The target was a DUF732 domain-containing protein from Mycolicibacterium rhodesiae, and the binder was a nanobody. The structures and outcomes described here were all computed, and no binding was measured.

Target sequence: MVALVAVTAAGTAHADVDPTSYYDDLRSWGDFQVDASNENYFLSLASIVCNMENAGISGSDIGDYIARRESLTNRQGSRIQLSASIYICTQLHPNLLAPGH

Starting nanobody: QVQLVETGGGLVQPGGSLRLSCAASGFTFKDNIMGWARQVPGKGLEWVSYISFNDNIRYQDSVKGRFTISRDNAKSTVYLQMNSLKPEDTAVYYCATLVYDPRILNVIISWGQGTQVTVSS

The two are predicted to dock like this:
Amino acid sequence: MVALVAVTAAGTAHADVDPTSYYDDLRSWGDFQVDASNENYFLSLASIVCNMENAGISGSDIGDYIARRESLTNRQGSRIQLSASIYICTQLHPNLLAPGH
Amino acid sequence: QVQLVETGGGLVQPGGSLRLSCAASGFTFKDNIMGWARQVPGKGLEWVSYISFNDNIRYQDSVKGRFTISRDNAKSTVYLQMNSLKPEDTAVYYCATLVYDPRILNVIISWGQGTQVTVSS
Repeated sequence: MVALVAVTAAGTAHADVDPTSYYDDLRSWGDFQVDASNENYFLSLASIVCNMENAGISGSDIGDYIARRESLTNRQGSRIQLSASIYICTQLHPNLLAPGH
Repeated sequence: QVQLVETGGGLVQPGGSLRLSCAASGFTFKDNIMGWARQVPGKGLEWVSYISFNDNIRYQDSVKGRFTISRDNAKSTVYLQMNSLKPEDTAVYYCATLVYDPRILNVIISWGQGTQVTVSS
């Protein structure tokens, strides 16, 4: 049985992550309202971004995938992808630079 | 239930060609990224190529110019045409797609059973 990228449970992965800069970056665009009622939603999108990065999917294709699944504009999908990659995925992947990358 | 069934593997001499096929069911094929990965002995699992729902295509550098991925949405089938095969291409090749799982609010990779490709004199 081959299982690549069984995502660690999204909640578990996020327990060790400080999402503050990610939320702030998303808020800096005029297209997003990030508040207590939807923070978990945006964090789940970041987890999807990071898992797709680990699977080798390009950033532009990740952004397009998010936009399509969430019925967002391509601009919004691209912004989620970029903000997540910079401010969340870097916190989850210090070991991606270990031997074997 | 997602199902991916690979065919077309086999033994081939260096420089030869093979065409892999993957018949997919249990999801909306046209809306998903389809791809191929391979399990190379001693190297673990590595991606080979994918084709997005917008038909954007990516290849691992070692196969560019030799391998071609394509999809036929009407047949729910993805293909990998492998030309100029080398011994280092020897691997089990897996068809794969990303599946959203609402129970974990994330994507997982769904895999086929794999098909062996052996490039040897």

Numbering runs sequentially along each chain rather than following an antibody scheme. The site on the target was mostly helical, with nonpolar Ile48, Met52 and loop residue Ile57, aromatic Tyr65, acidic Asp61 and Asp64, and basic Arg68 and Arg69.

The nanobody's CDR1 reached Ile57 and Arg68, its CDR2 covered the target from Ile57 to Arg68, and its CDR3 lay across Ile48, Met52, Tyr65 and Arg69. All mutations were in the nanobody. Each variant was built on and compared with the template, the best design up to that point.

## Variant 1

At first pass, S52D/N54Q/N106A/I108Y was predicted to hurt binding badly. The complex could not be modelled reliably, so only the old contacts offered clues. In CDR3, Asn106 had hydrogen-bonded to the target's Asn51 and rested against its Ser47 and Ile48; alanine cannot make that side-chain bond. In CDR2, the new Asp52 may also have been repelled by the target's Asp61.

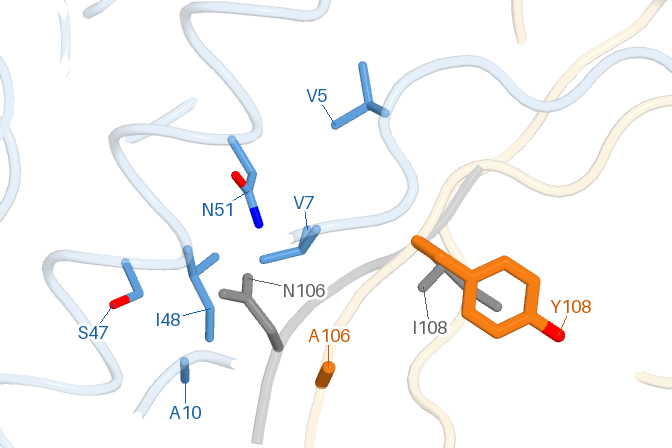
N106A and I108Y overlaid on the earlier pose near the target's Val7, Ser47, Ile48 and Asn51, with old side chains gray, new ones orange and target residues blue. Here and below, any dashes link polar atoms that lie close in one sampled model; a bond that most other predictions lack is treated as absent in the text.

## Variant 2

Following Y50F/N54W/Y100N/N106D, the target was expected to be bound far less well than by the template. No dependable pose emerged. Tyr50 in CDR2 had hydrogen-bonded to the target's Ser58 and Asp61, and phenylalanine lacks its hydroxyl. Tyr100 in CDR3 had lain against the target's Ile48 and Arg69, a surface asparagine is probably too small to cover.

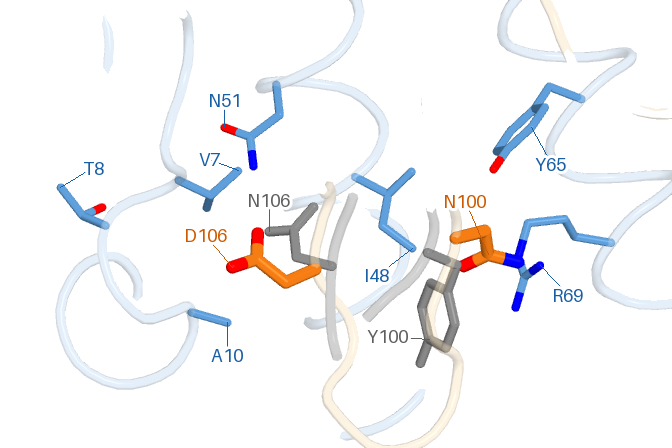
N106D and Y100N overlaid on the earlier pose, with the target's Ile48, Asn51, Tyr65 and Arg69.

## Variant 3

Predicted binding after S52F/R58K/Y100K/N106W was weaker. The nanobody's placement was uncertain. Lysine at 100 would bring a positive charge toward the target's Arg69, while tryptophan at 106 would put a bulky ring where a small amide had met the target's Asn51. Either could have contributed, as could the CDR2 changes.

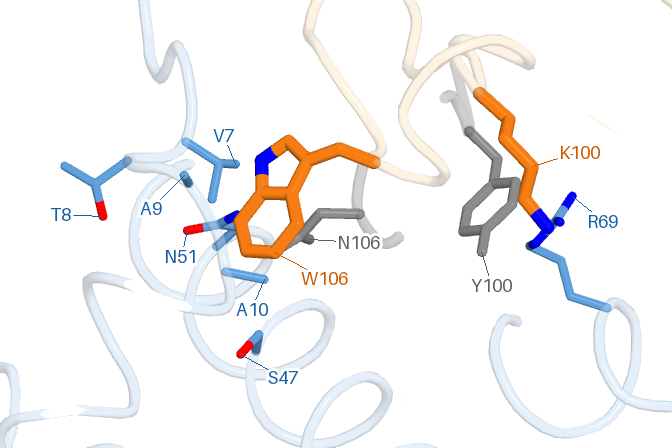
N106W and Y100K overlaid on the earlier pose, with the target's Ser47, Asn51 and Arg69.

## Variant 4

Y50M/F53E seemed to hurt binding in the prediction, and left the pose unresolved. Both mutations removed CDR2 rings. Methionine might still reach the target's Ile57 but could not replace the hydrogen bonds of Tyr50. Phe53 had nestled against the target's Asp64, Tyr65 and Arg68; glutamate might suit the arginine, but would offer less flat surface and approach an acid.

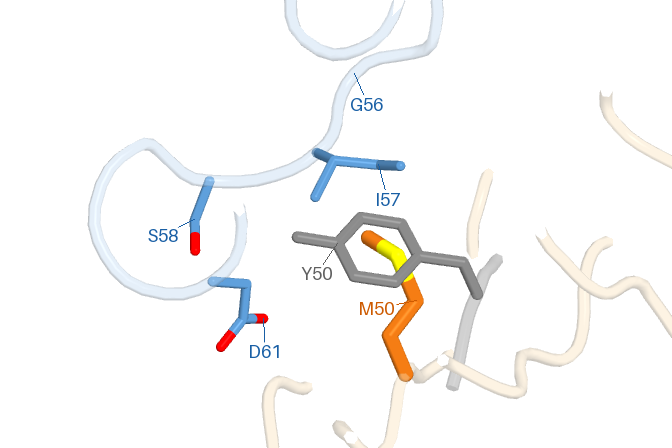
Y50M beside the target's Gly56, Ile57, Ser58 and Asp61.

## Variant 5

With Y50H/F53W/Y100V/I109V, the target was predicted to be held much more weakly than by the template. No trustworthy arrangement was found, although positions 50 and 53 stayed aromatic. Histidine is shorter than tyrosine and tryptophan broader than phenylalanine, so ring shape may matter. However, valine at 100 also removed the ring beside the target's Ile48 and Arg69.

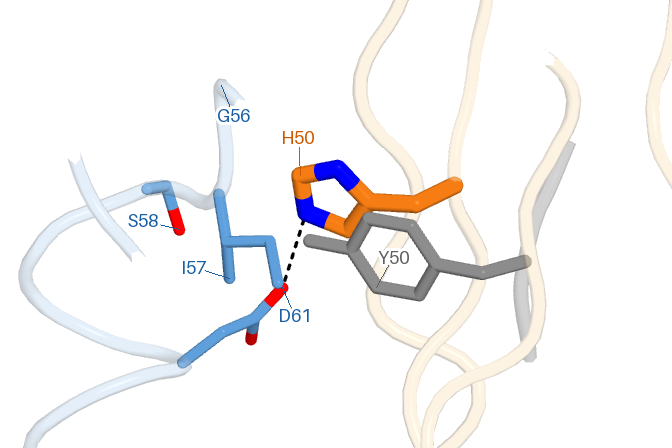
Y50H with the target's loop from Gly56 to Ser58 and its Asp61.

## Variant 6

Computed binding after I33P/Y50P was weaker. The nanobody had no well-defined position. Ile33 in CDR1 and Tyr50 had both leaned on the target's Ile57, so this pair probably stripped much of its cover. Proline also lacks a backbone NH and may have disturbed the strands supporting these loops.

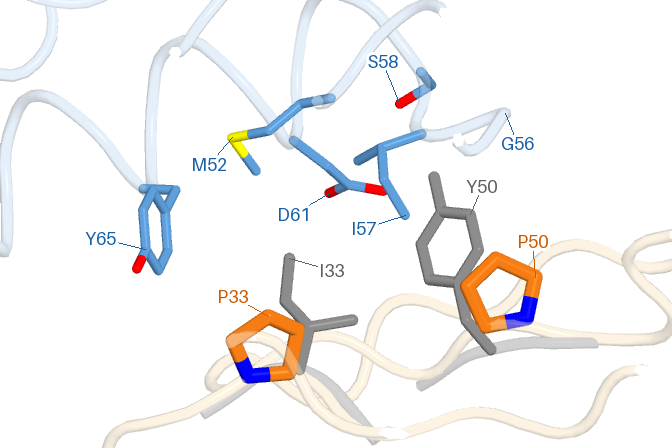
Y50P and I33P overlaid on the earlier pose, around the target's Ile57, Ser58 and Asp61.

## Variant 7

On a first look, K30I/D31K/L98I/Y100F seemed about neutral for predicted binding. The pose shifted, but Phe100 still lay against the target's Ile48 and Arg69, suggesting that the ring mattered more than the hydroxyl.

In CDR1, Ile30 removed a positive charge near the target's Arg68. Lys31 gave up the salt bridge Asp31 had made to that arginine, instead resting against it and hydrogen-bonding through the backbone. In CDR3, Leu98 had met the target's Met52 and Ile57, whereas Ile98 only grazed Ala55. Gains and losses may have cancelled.

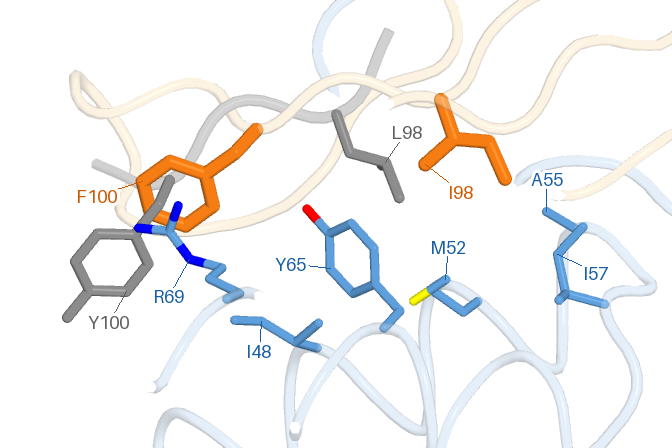
Y100F and L98I among the target's Ile48, Met52, Ala55, Ile57 and Arg69.

## Variant 8

Following N54G/R58Y/V107T/I109V, the target was expected to be bound less well than by the template. The modelled pose was unreliable. Val107 in CDR3 had sat against the target's Tyr65, and threonine would introduce a hydroxyl into that nonpolar contact. The nanobody also lost Arg58, which had touched the target's Ser58, so the cause remained open.

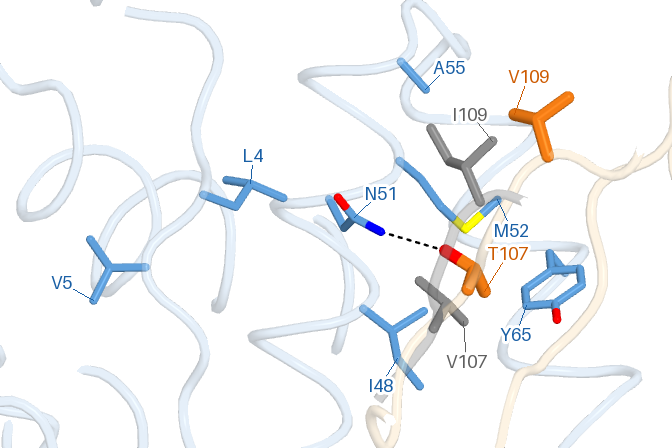
V107T and I109V near the target's Val5, Met52 and Tyr65.

## Variant 9

Predicted binding after S52T/I108L was stronger, and this variant became the template. Ser52 had only brushed the target's Asp61, whereas threonine, with its extra methyl, settled against it. Position 108 had no persistent contact before or after.

The pose shifted, and the nanobody's Arg58 gained a salt bridge to Asp61 and hydrogen bonds to the target's Ser58 and Ser60, while Ile109 left the target's Val5. That polar network plausibly explained the gain, though neither mutation was tested alone.

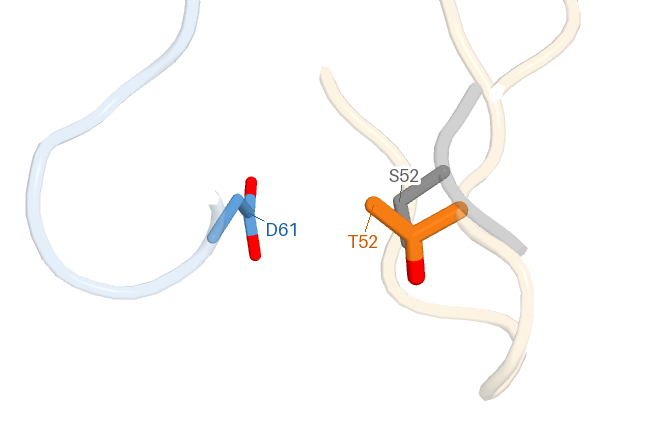
S52T next to the target's Asp61.

## Variant 10

T52N/Y100D appeared to damage predicted binding severely, with no credible pose. In the new template, Tyr100 both contacted the target's Ile48 and Arg69 and hydrogen-bonded to the arginine. Aspartate offered a complementary charge, but probably lacked the reach and nonpolar surface of a ring. Asparagine at 52 also gave up threonine's shape against the target's Asp61.

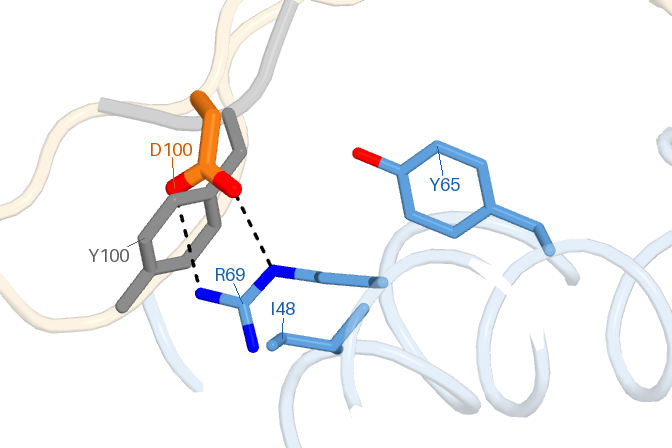
Y100D with the target's Ile48, Tyr65 and Arg69.

## Variant 11

With F53V/I109W, the target was predicted to be bound less tightly than by the template. Val53 still touched the target's Tyr65 and Arg68, adding a backbone hydrogen bond to the latter, but no longer reached Asp64. Trp109 in CDR3 lay against the target's Ala55 and Ile57, where isoleucine had just skimmed Ala55.

The pose moved. The nanobody's Ile33 and Asn106 gained contacts, but its Asn56 lost a hydrogen bond to the target's Asp61 and its Leu98 came off Ile57. The new contacts apparently did not repay those lost.

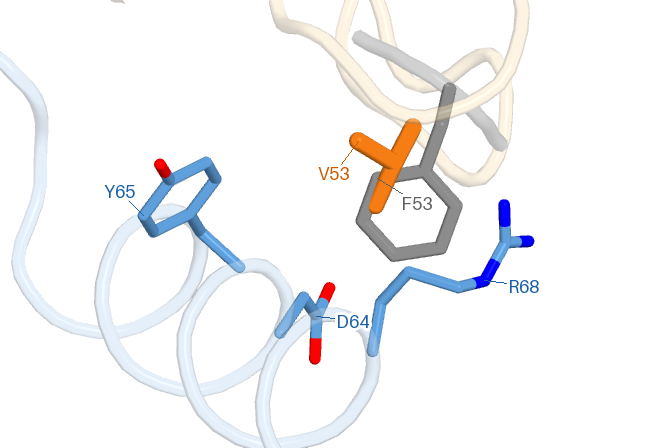
F53V facing the target's Asp64, Tyr65 and Arg68.

## Variant 12

Computed binding after Y50D/I109F was far weaker. The complex could not be placed with any certainty. Aspartate at 50 would abandon the ring contact with the target's Ile57 and set a negative charge near Asp61, formerly a hydrogen-bond partner. That seemed the likelier cause, although phenylalanine added bulk at the marginal position 109.

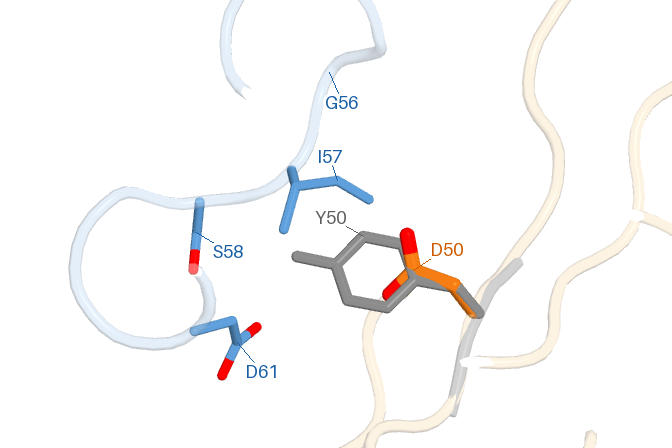
Y50D overlaid on the earlier pose, near the target's Ile57, Ser58 and Asp61.

## Variant 13

At first pass, K30Q/I104L looked roughly neutral for predicted binding, and the template was kept. Gln30 removed the like charge near the target's Arg68 but made no lasting contact. In CDR3, Ile104 had touched the target's Val7, whereas leucine only grazed Thr8, and Tyr100 lost its hydrogen bond to the target's Arg69. These effects were either minor or offsetting.

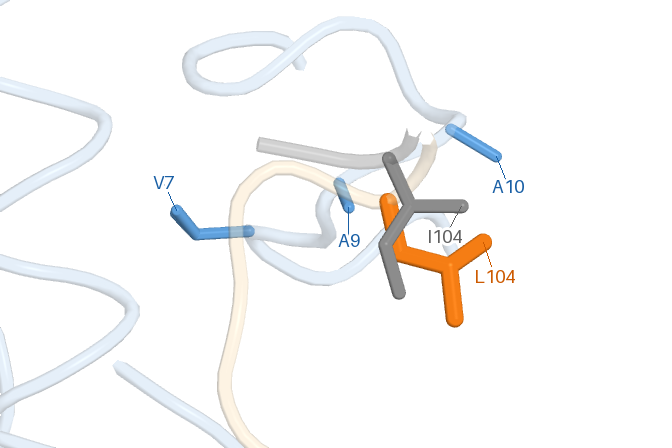
I104L near the target's Val7, Ala9 and Ala10.

## Variant 14

Following F53L/Y100S, the target was expected to be bound much more poorly than by the template. No convincing pose remained. Leucine kept position 53 hydrophobic but offered no flat face to the target's Tyr65 and Arg68. Serine kept a hydroxyl at 100 but probably could not span the target's Ile48 and Arg69.

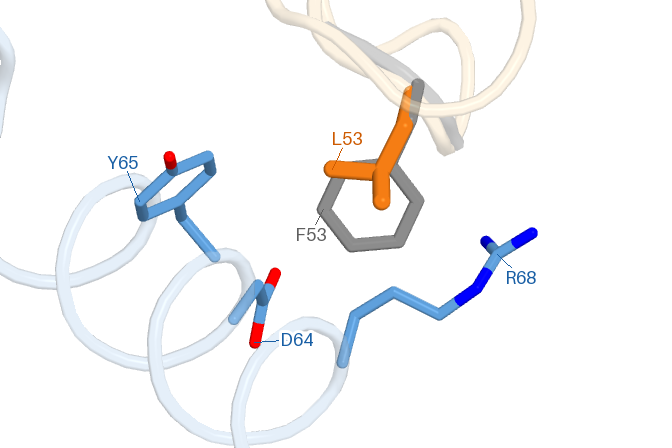
F53L beside the target's Asp64, Tyr65 and Arg68.

## Variant 15

Predicted binding after Y50L/T52K/F53E/Y100Q was far weaker, and the pose was again indeterminate. Lys52 could in principle pair with the target's Asp61, and Glu53 with its Arg68. Any such attraction presumably failed to replace the aromatic rings that had covered the target's Ile57, Tyr65 and Ile48.

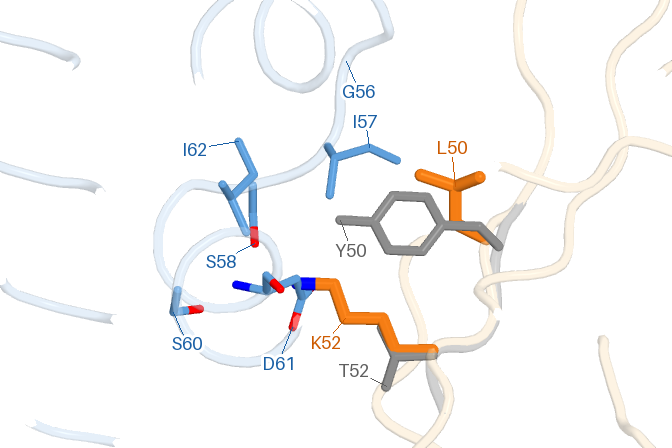
Y50L and T52K overlaid on the earlier pose, around the target's Ile57, Ser58, Ser60 and Asp61.

## Variant 16

N32S/P102E/L105R/I109L seemed to help predicted binding greatly, and this variant became the template. In CDR3, Pro102 had made no sustained contact, but Glu102 formed a salt bridge with the target's Arg69. The nanobody's Asn56 also gained a hydrogen bond to the target's Asp64.

Position 32 stayed clear of the target, while Arg105 and Leu109 dropped their predecessors' faint contacts. The salt bridge, added with Tyr100 still in place, was the most evident explanation, but it was not isolated and changes in loop shape may have helped.

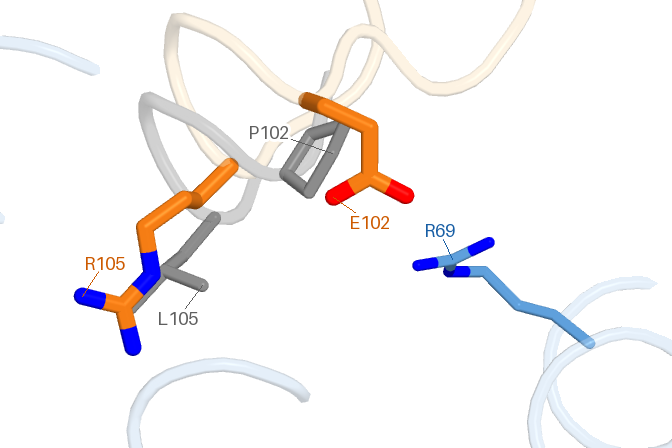
L105R and P102E with the target's Arg69.

## Variant 17

With K30Q/I33V/Y100P/V107I, the target was predicted to be held far less well than by the template. Tyr100 had contacted the target's Ile48 and Arg69 and made a backbone hydrogen bond to Tyr65; proline merely brushed Tyr65 and Arg69. Val33 scarcely reached the target's Ile57, and Gln30 made no steady contact. Ile107 added the target's Ile48 to its contacts with Met52 and Tyr65.

The pose shifted, breaking hydrogen bonds from the nanobody's Trp47, Asn56 and Arg58. Losing the ring at 100 was probably a major cost.

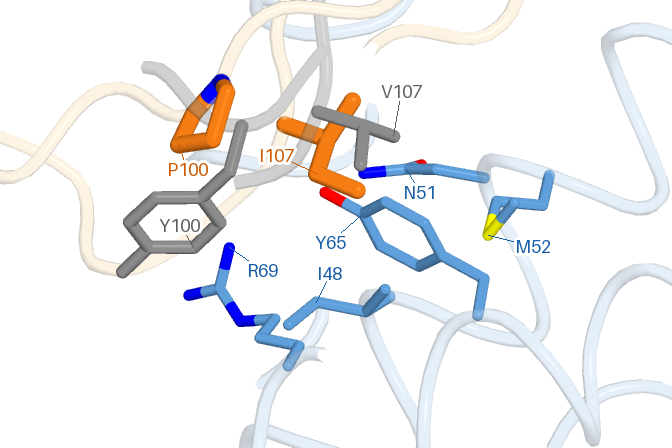
V107I and Y100P among the target's Ile48, Met52, Tyr65 and Arg69.

## The resulting design

The best design was variant 16, carrying N32S/S52T/P102E/L105R/I108L/I109L relative to the start. It was predicted to bind far better than the starting nanobody, with moderate confidence in the interface.

Final nanobody: QVQLVETGGGLVQPGGSLRLSCAASGFTFKDSIMGWARQVPGKGLEWVSYITFNDNIRYQDSVKGRFTISRDNAKSTVYLQMNSLKPEDTAVYYCATLVYDERIRNVLLSWGQGTQVTVSS

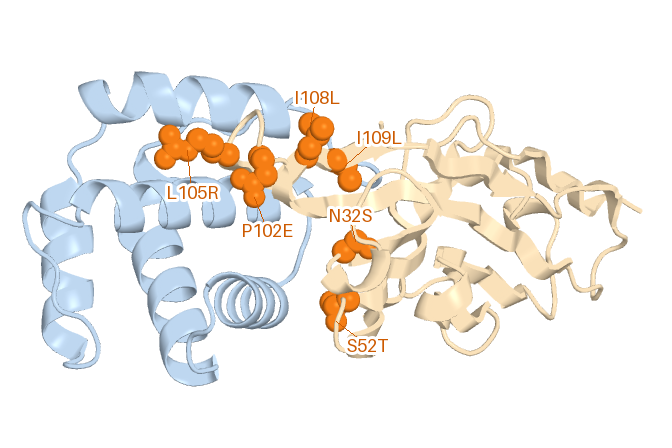
The whole final complex, with the target pale blue, the nanobody pale orange and side chains that differ from the start as orange spheres.

## What the target wants

The predictions favored an aromatic core, though every mutation was tested in company. Tyr50 covered the target's Ile57 while hydrogen-bonding to its Ser58 and Asp61, Phe53 lay against its Tyr65 and Arg68, and Tyr100 spanned its Ile48 and Arg69. Every variant replacing Tyr50 or Phe53 fared worse, and only phenylalanine appeared tolerable at 100. The nanobody's aliphatic Ile33, Leu98 and Val107 completed the cover over the target's Met52, Ile57 and Tyr65.

Around that core, the predictions favored complementary polar groups. The nanobody's compact Thr52, its Asn54 and Asn56, and its positive Arg58 served the target's acidic patch at Asp61 and Asp64. Its Asp31 and Glu102 paired with the target's Arg68 and Arg69, although the Asp31 bridge seemed replaceable, and its Asn106 hydrogen-bonded to the target's Ser47 and Asn51.

The predictions argued against trading core rings for small, charged or proline residues, placing acids near the target's Asp61, or adding bulk at the nanobody's position 109. They favored keeping the rings and adding charge partners from neighboring positions.